# Editing a minibinder against a bacterial CULT domain

The target was a bacterial CULT domain-containing protein.

Target sequence: MFLYISHHSNQIQNKTDFLRETSKEQEKVVDEEEVIVCRNCKSVITTLDKVISQNGKHIHFFVNPLGIIFEIGCFLSAKGCVETGDSTLEYTWFPGYEWRISTCSSCNLHLGWRYSSGAKSFYGLILERLLY

Starting binder: SEERLLDLLFEYFKDLFRKEGGFTDEEIREILAYIVELFAGNQPSPDEFFRAAVNSPAFKELIRQAIERRRAERQ

The predicted pose of the binder on its target:
């Protein structure tokens, strides 16, 4: 039985915040990771246990110079992504972090950006382009 | 305004697309809007963004990559 496809950011944040907090407190309870897949090709991009907070929250809203609103979820890793281009600080939404374009490794759908600052890194992924 | 930014980018970069051939004005605008999406950014004014884009080798390279991808998709 397929899980219900969700486009709703609140569902993603509530579910992932709960799982992350529970996982830290009761690591013995959860044996299986829920996968998060590319909306376009269904390849596995990341898992719920990779959800993190950056600057105090998992979900961030940003607006680009064309007025497009992006709902960005932060993830520690996203093995289904591939990055292109050089890393740059130009116009970064996360101060101190350089970014690189991150796309689905299978179908090349733009999924977001990988952010790096020294040894620290995370993925900022466009939540409406993912399925749980 | 957002519409003005696309007009400025179109006027500056349209000849790059025409050298590669086969793009309508609407397709050029769609590609340019996609490339703006690919930049992670704060929210500079449209004029500030335009000036950065025309001086950016990375922006121009994204244009070339987008042209190549759209040609492959048409075949």
């Amino acid at each position: 039985m397929f899980l219900y496809i969700s486009h709703h950011s609140n569902q993603i944040q509530n579910k992932t915040d709960f799982l992350r907090e529970t996982s830290k407190e009761q690591e013995k309870v959860v044996d299986e990771e829920e996968v998060i897949v590319c909306r376009n090709c269904k390849s596995v991009i990341t898992t719920l246990d990779k959800v993190i907070s950056q600057n105090g929250k998992h979900i961030h809203f940003f607006v680009n110079p064309l007025g497009i609103i992006f709902e960005i979820g932060c993830f520690l890793s996203a093995k289904g992504c591939v990055e292109t281009g050089d890393s740059t600080l130009e116009y970064t939404w996360f101060p101190g972090y350089e970014w690189r374009i991150s796309t689905c490794s299978s179908c090349n759908l733009h999924l977001g950006w990988r952010y790096s600052s020294g040894a620290k890194s995370f993925y900022g992924l466009i939540l409406e382009r993912l399925l749980y | 305004s957002e519409e003005r930014l696309l007009d400025l980018l179109f006027e500056y970069f349209k000849d790059l697309f025409r050298k590669e051939g086969g793009f309508t004005d609407e397709e050029i605008r769609e590609i340019l809007a996609y490339i703006v999406e690919l930049f992670a950014g704060n929210q500079p004014s449209p004029d500030e963004f335009f000036r950065a884009a025309v001086n950016s080798p990375a922006f121009k390279e994204l244009i070339r990559q987008a042209i190549e991808r759209r040609r492959a998709e048409r075949q």

Every structure and outcome described here was predicted by a model, and none has been checked by experiment.

## Step 1: Phe49Tyr

Phe49Tyr, in the binder's third helix, was predicted to be advantageous and entered the working design. Both rings lay against target Pro65, and the added hydroxyl found no hydrogen-bond partner on the target. Binder Ala40 even stopped packing against target Trp99, so the contacts did not explain the gain.

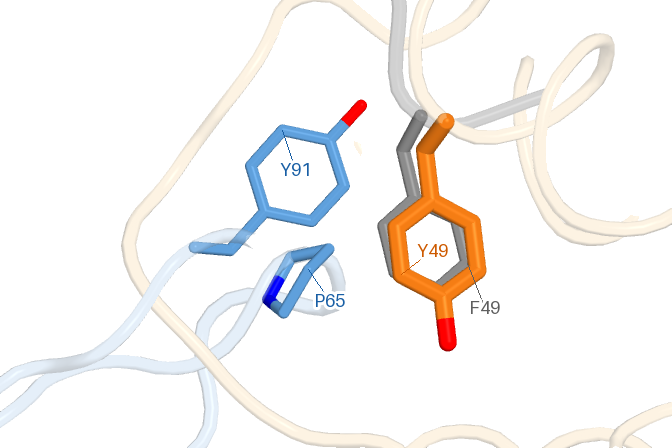
Phe49Tyr is shown near target Pro65 and Tyr91, with the old side chain gray, the new one orange and target residues blue. Each close-up shows one of several predicted models, with close polar atoms joined by dashes; the text goes by what most predictions agree on, which may be fewer bonds.

## Step 2: Leu5Phe, Glu37Phe, Leu38Arg and Gly41Tyr

Together, Leu5Phe, Glu37Phe, Leu38Arg and Gly41Tyr brought a large predicted loss and were dropped. The variant could not be placed reliably, leaving only the old contacts as clues. In the binder's second helix, Glu37 had hydrogen-bonded to target His110 and formed a salt bridge with target Arg129. Phenylalanine could do neither, though any of the four edits might have been responsible.

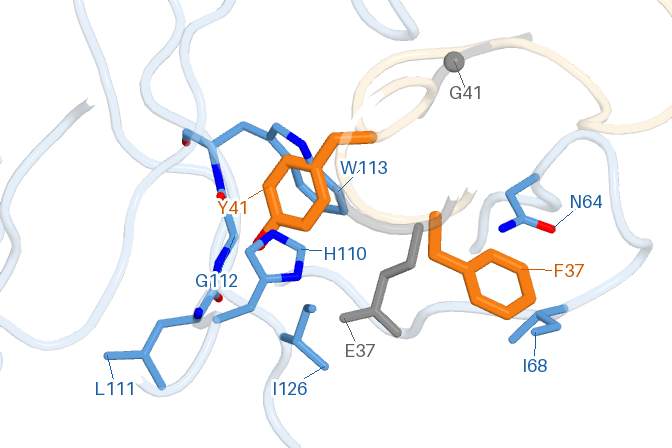
Glu37Phe and Gly41Tyr are laid onto the earlier pose, near target Asn64, His110 and Trp113.

## Step 3: Asn42Pro, Ala58Ile and Gln65Tyr

With Asn42Pro, Ala58Ile and Gln65Tyr, the design ranked better, and all three were kept. In the binder's central loop, Pro42 traded a backbone hydrogen bond with target Tyr91 for packing against target Tyr91 and Trp93.

In the fourth helix, two positions that had lacked steady contact now reached across: Ile58 to target Asp86 and Thr88, and Tyr65 to target Thr84 and Ile101. Binder Ser56 and Glu61 also gained hydrogen bonds. The broader interface probably helped, but the credit belonged to the group.

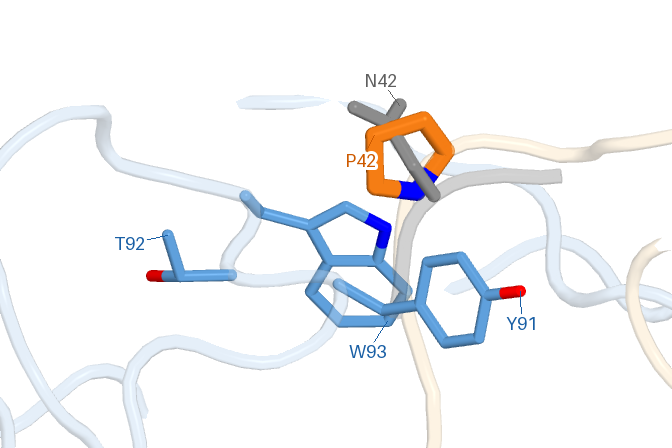
Asn42Pro appears beside target Tyr91, Thr92 and Trp93.

## Step 4: Glu2Arg, Gln43Glu, Glu61Gln and Arg69Gln

Combining Glu2Arg, Gln43Glu, Glu61Gln and Arg69Gln decreased predicted affinity, so the working design stood. Binder Gln43 had hydrogen-bonded to the backbone of target Asn64, whereas glutamate, lacking a side-chain donor, only grazed that stretch. Binder position 69 lost its bond to the backbone of target Asn108. These losses may have outweighed new contacts from Arg2 to target Gly67 and from Gln61 to target Asp86.

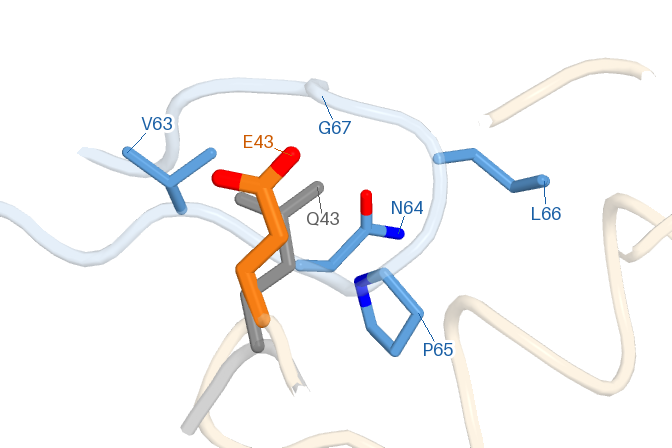
Gln43Glu is drawn along target Val63 through Gly67.

## Step 5: Leu62Trp

Leu62Trp was predicted to be severely damaging and was discarded. Leucine, in the binder's fourth helix, had rested against target Ile101, and with tryptophan no dependable binding arrangement emerged. The double ring was plausibly too bulky for that space.

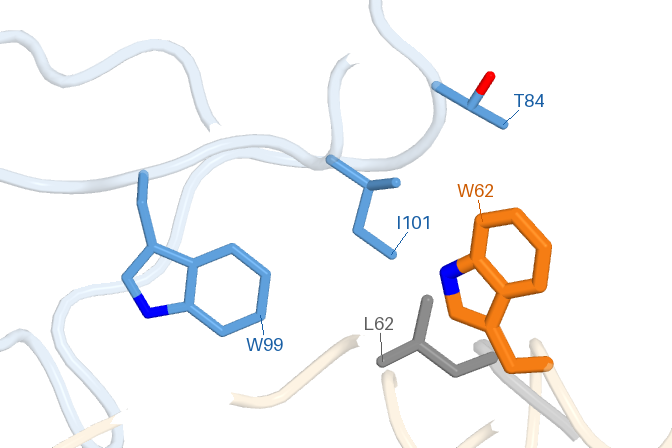
Leu62Trp is shown with target Thr84, Trp99 and Ile101.

## Step 6: Glu37Leu, Pro42Phe and Glu48Gln

The variant carrying Glu37Leu, Pro42Phe and Glu48Gln ranked far worse and was set aside. Its position on the target was uncertain. Leucine could not supply the polar bonds of binder Glu37, and phenylalanine removed the rigid proline that had met target Tyr91 and Trp93. Binder Glu48 had only brushed target Tyr91, making it a less obvious suspect.

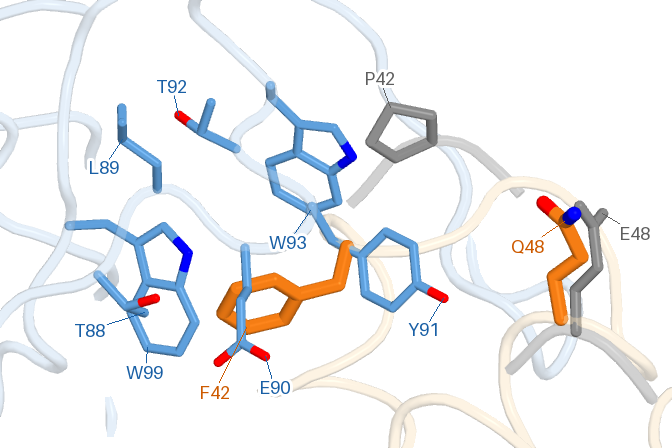
Pro42Phe and Glu48Gln are overlaid on the earlier pose, near target Glu90, Tyr91 and Trp93.

## Step 7: Arg69Thr

Arg69Thr alone produced a large predicted loss and was not kept. The arginine had reached from the binder's fourth helix to the backbone of target Asn108; the threonine variant had no reliable placement. Glutamine had given up the same hydrogen bond in step 4 with the binder still docked, so threonine's short, branched side chain, generally unfavorable in helices, may have been the problem.

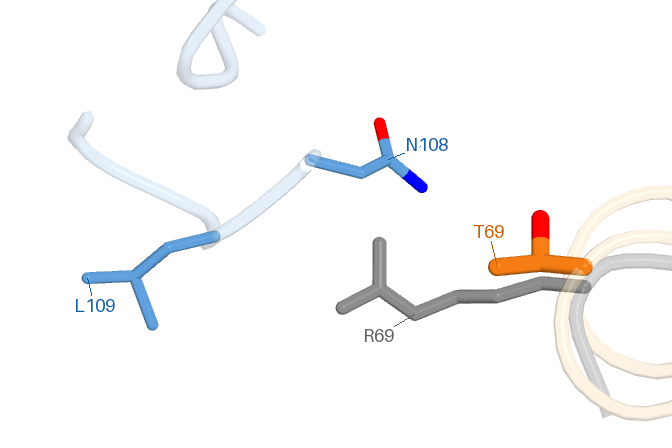
Arg69Thr appears near target Asn108 and Leu109.

## Step 8: Ala40Met, Gly41Ser, Ile58Val and Leu62Val

After Ala40Met, Gly41Ser, Ile58Val and Leu62Val, predicted affinity decreased sharply, and the working design was unchanged. No trustworthy complex emerged. Binder Ala40 had nestled against target Trp93 and Trp113, and the backbone of binder Gly41 had bonded to that same Trp93. Larger residues may have crowded this pocket, while the valines may have thinned the fourth helix's packing.

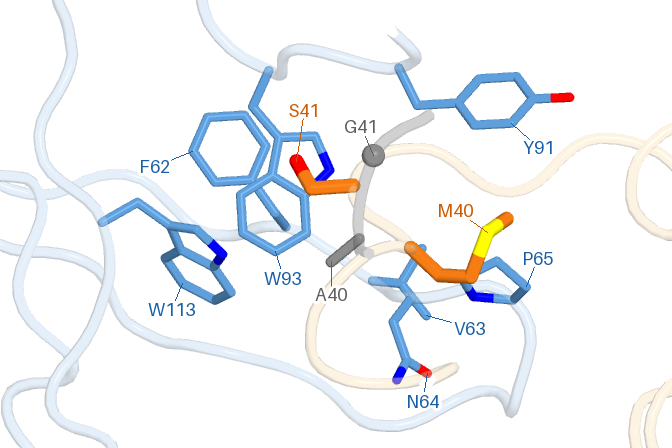
Gly41Ser and Ala40Met are placed on the earlier pose, among target Asn64, Tyr91, Trp93 and Trp113.

## Step 9: Ala40Pro and Glu61Gln

Pairing Ala40Pro with Glu61Gln gave a predicted gain, and both were carried forward. Proline sat against target Trp93 and Trp99, where alanine had met Trp93 and Trp113. Binder Glu61 had held a negative charge close to target Asp86. Neutral glutamine kept the hydrogen bond to that residue's backbone and added one to its side chain. Relief of repulsion was a plausible contributor, although the two edits were not separated.

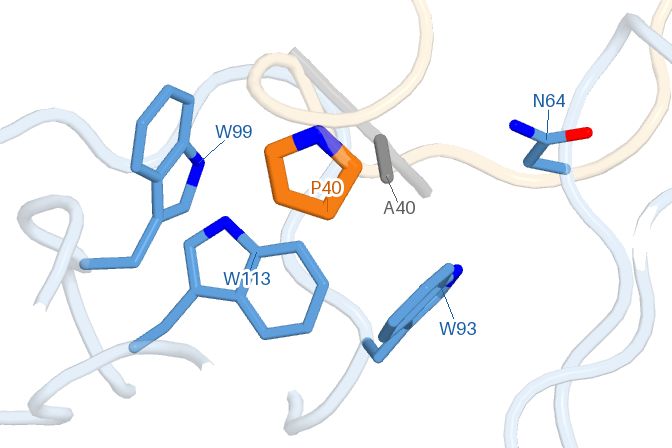
Ala40Pro is drawn among target Asn64, Trp93, Trp99 and Trp113.

## Step 10: Pro40Phe

Pro40Phe ranked far worse, so proline stayed. Its compact ring had fitted against target Trp93 and Trp99, but the phenylalanine variant could not be docked with confidence. An aromatic pocket might seem to invite another aromatic ring, yet this one apparently lacked the room.

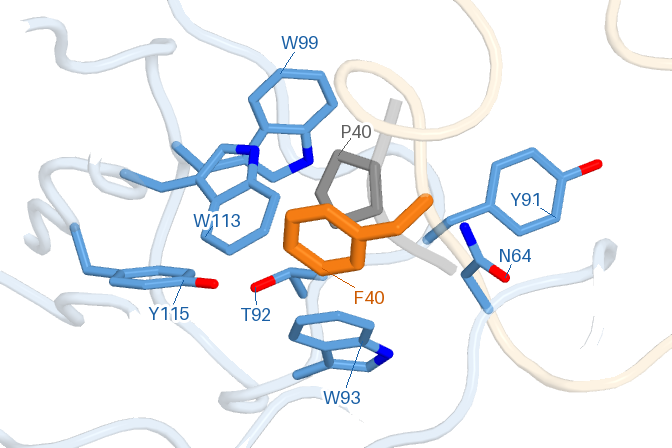
Pro40Phe is shown with target Trp93, Trp99, Trp113 and Tyr115.

## Step 11: Ala33Val and Leu38Val

Ala33Val and Leu38Val, both in the binder's second helix, were jointly predicted to be damaging and were left behind. Val33 made fuller contact with target Leu66. Val38 retained leucine's packing against target Ile101 and His110, along with its backbone bond to target Trp113. The contacts offered no explanation, though valine's weaker preference for helices might have mattered.

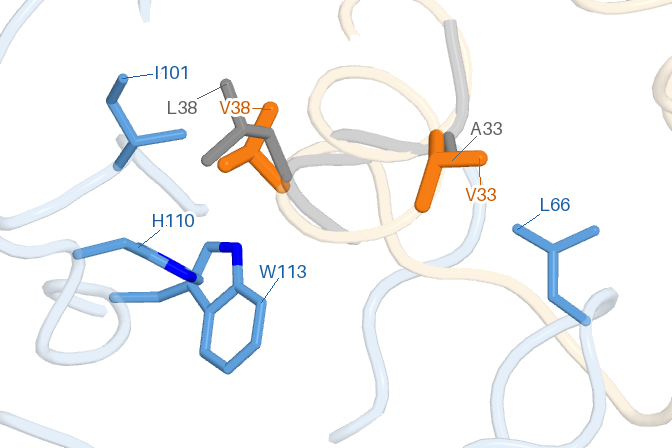
Leu38Val and Ala33Val appear with target Leu66, Ile101, His110 and Trp113.

## Step 12: Phe39Tyr, Ile58Val, Tyr65Gln and Arg69Gln

Phe39Tyr, Ile58Val, Tyr65Gln and Arg69Gln led to a large predicted loss and were rejected. Binder Tyr39 added a hydrogen bond to target Glu90, but the fourth helix lost much of its footing. Gln65 gave up tyrosine's contacts with target Thr84, Ile101 and Asn108, and Gln69 made no steady contact. Binder Val58 and the unedited Gln61 both let go of target Asp86. One new bond apparently could not compensate.

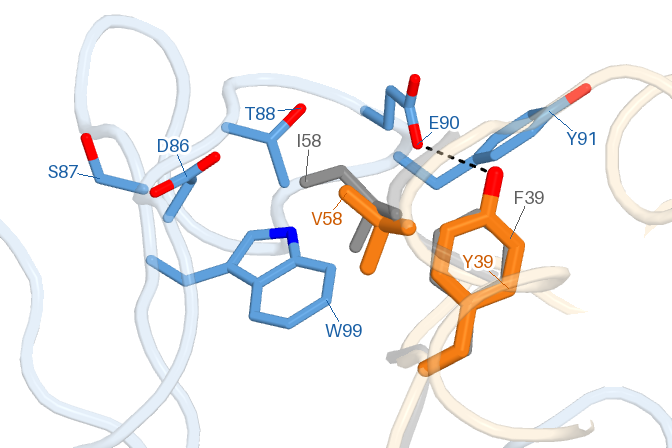
Ile58Val and Phe39Tyr are drawn near target Asp86, Thr88, Glu90 and Trp99.

## Step 13: Gln43Arg, Ala52His, Arg69Gln and Arg71Lys

With Gln43Arg, Ala52His, Arg69Gln and Arg71Lys, predicted affinity increased, and this became the working design. Binder position 43 shifted from target Asn64 and Pro65 to Val63 and Gly67. In the third helix, His52 kept alanine's contact with target Tyr91 and added a hydrogen bond to target Glu90. Binder Gln69 merely skimmed target Asn108, and position 71 still had no steady partner. The hydrogen bond from Arg69 was therefore dispensable in this combination.

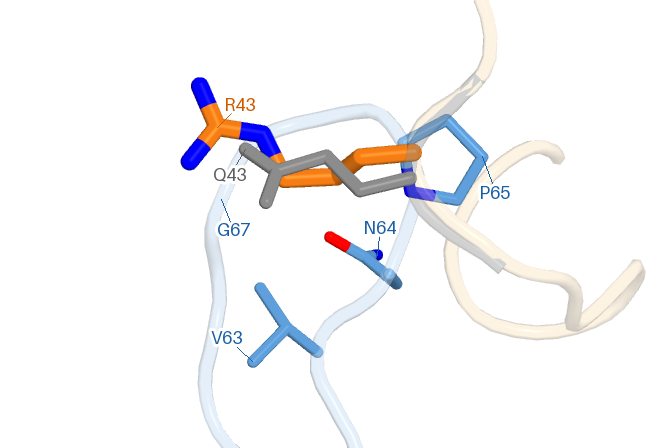
Gln43Arg is shown beside target Val63, Asn64, Pro65 and Gly67.

## Step 14: Gly41Leu

Gly41Leu was predicted to be strongly damaging, and glycine was retained. Leucine preserved the backbone bond to target Trp93 and added packing against target Pro65 and Tyr91, while binder Tyr49 lost touch with that tyrosine. Since the variants with tyrosine or serine here had also fared badly, the loop probably needed glycine's small size or backbone freedom more than extra contacts.

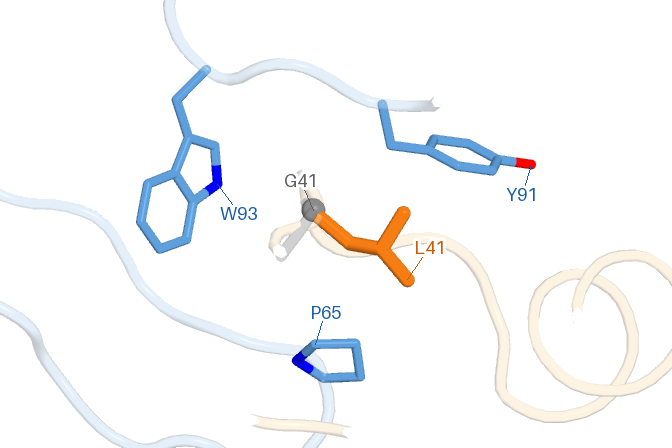
Gly41Leu appears among target Pro65, Tyr91 and Trp93.

## Step 15: Pro40Ser

Pro40Ser ranked better and joined the working design. Proline had touched target Trp93, Trp99 and Trp113. Serine gave up the Trp99 contact but formed a hydrogen bond to target Asn64, while binder Pro42 and Pro44 gained packing against target Trp93 and Tyr91, respectively. The pocket seemed to favor a small residue that could also engage its polar side chain.

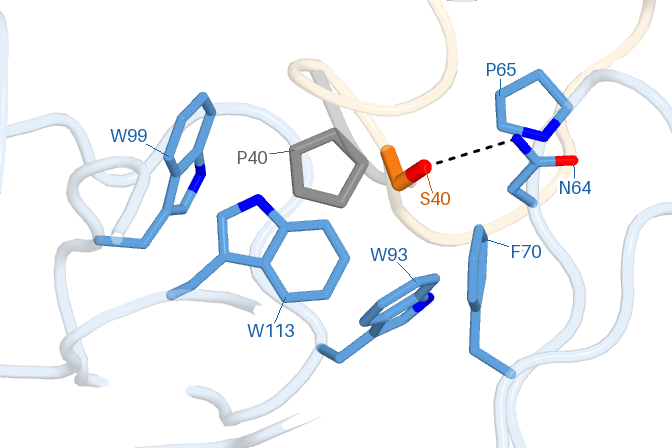
Pro40Ser is drawn with target Asn64, Trp93, Trp99 and Trp113.

## Step 16: Gln61Thr

Gln61Thr caused a steep decrease in predicted affinity and was not adopted. Glutamine had bonded to both the backbone and side chain of target Asp86. Threonine made no lasting contact, and binder Ile58 also lost target Asp86 and Glu90. Reach probably mattered, since the longer glutamate and glutamine had both spanned this gap.

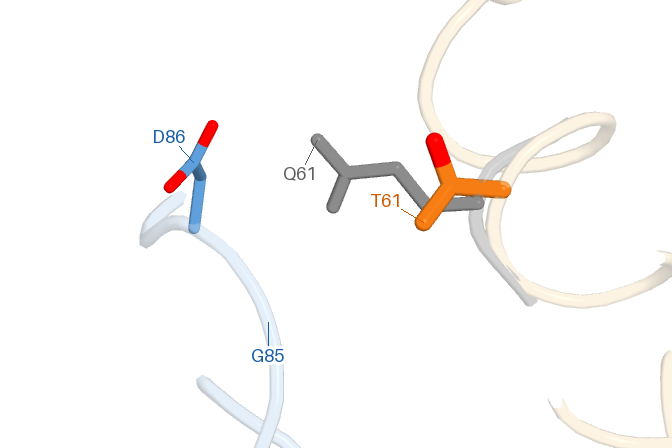
Gln61Thr is shown near target Gly85 and Asp86.

## Step 17: Arg43Gln

Arg43Gln restored the starting residue and gave a predicted loss, so arginine remained. It had lain along target Val63 and Asn64, whereas glutamine met target Pro65 and Tyr91. Binder Leu6 and Ile58 also lost contact with target Leu66 and Glu90, respectively. This reversal isolated one edit from step 13 and suggested that arginine helped, perhaps through packing of its long side chain, as no salt bridge appeared.

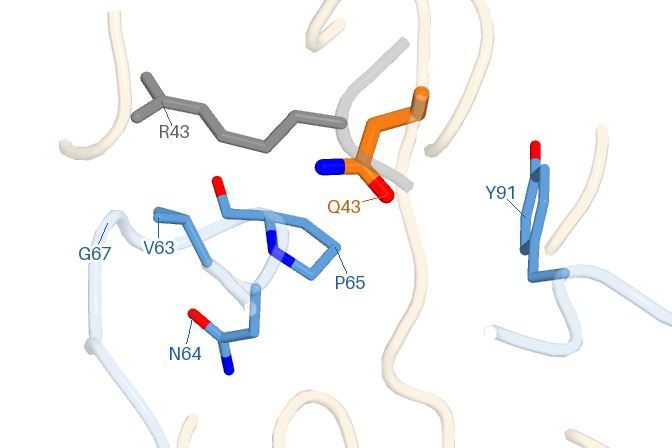
Arg43Gln appears beside target Val63, Asn64, Pro65 and Tyr91.

## The resulting design

The best design came from step 15. It ranked far better than the start and had a confidently predicted interface. It carried Ala40Ser, Asn42Pro, Gln43Arg, Phe49Tyr, Ala52His, Ala58Ile, Glu61Gln, Gln65Tyr, Arg69Gln and Arg71Lys.

Final binder: SEERLLDLLFEYFKDLFRKEGGFTDEEIREILAYIVELFSGPRPSPDEYFRHAVNSPIFKQLIRYAIEQRKAERQ

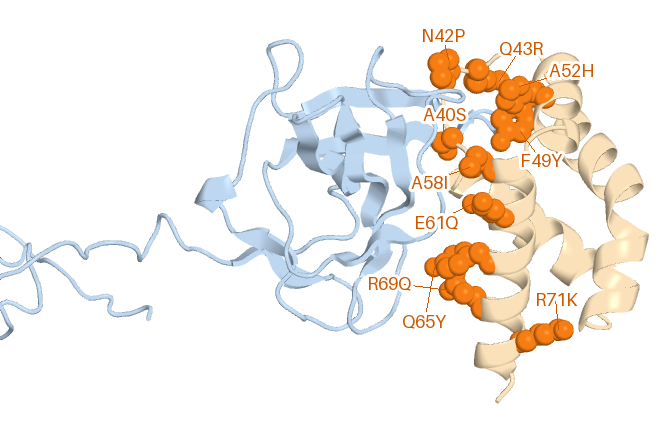
The whole final complex shows the target in pale blue and the binder in pale orange, with side chains that differ from the start as orange spheres.

## What the predictions favored

At the target's tryptophan pocket, the predictions favored a compact binder loop, with a small hydrogen-bonding serine at 40, glycine at 41 and a long arginine at 43. Nearby, tyrosine was preferred to phenylalanine at 49. Binder Pro42 and His52 met the target loop around Tyr91, though each arrived within a group of edits.

On either side, the favored designs kept hydrophobic binder Leu5, Leu6 and Val36 against target Leu66, acidic Glu37 against target His110 and Arg129, and Leu38 and Leu62 against target Ile101. The fourth helix did best with a long, neutral hydrogen-bonding residue at 61, flanked by substantial packing from Ile58 and Tyr65.

Single edits argued against bulk at binder positions 40 and 41, tryptophan at 62, and threonine at 61 or 69. Grouped edits warned, less decisively, against making position 37 hydrophobic or trimming the side chains at 38, 58 and 65.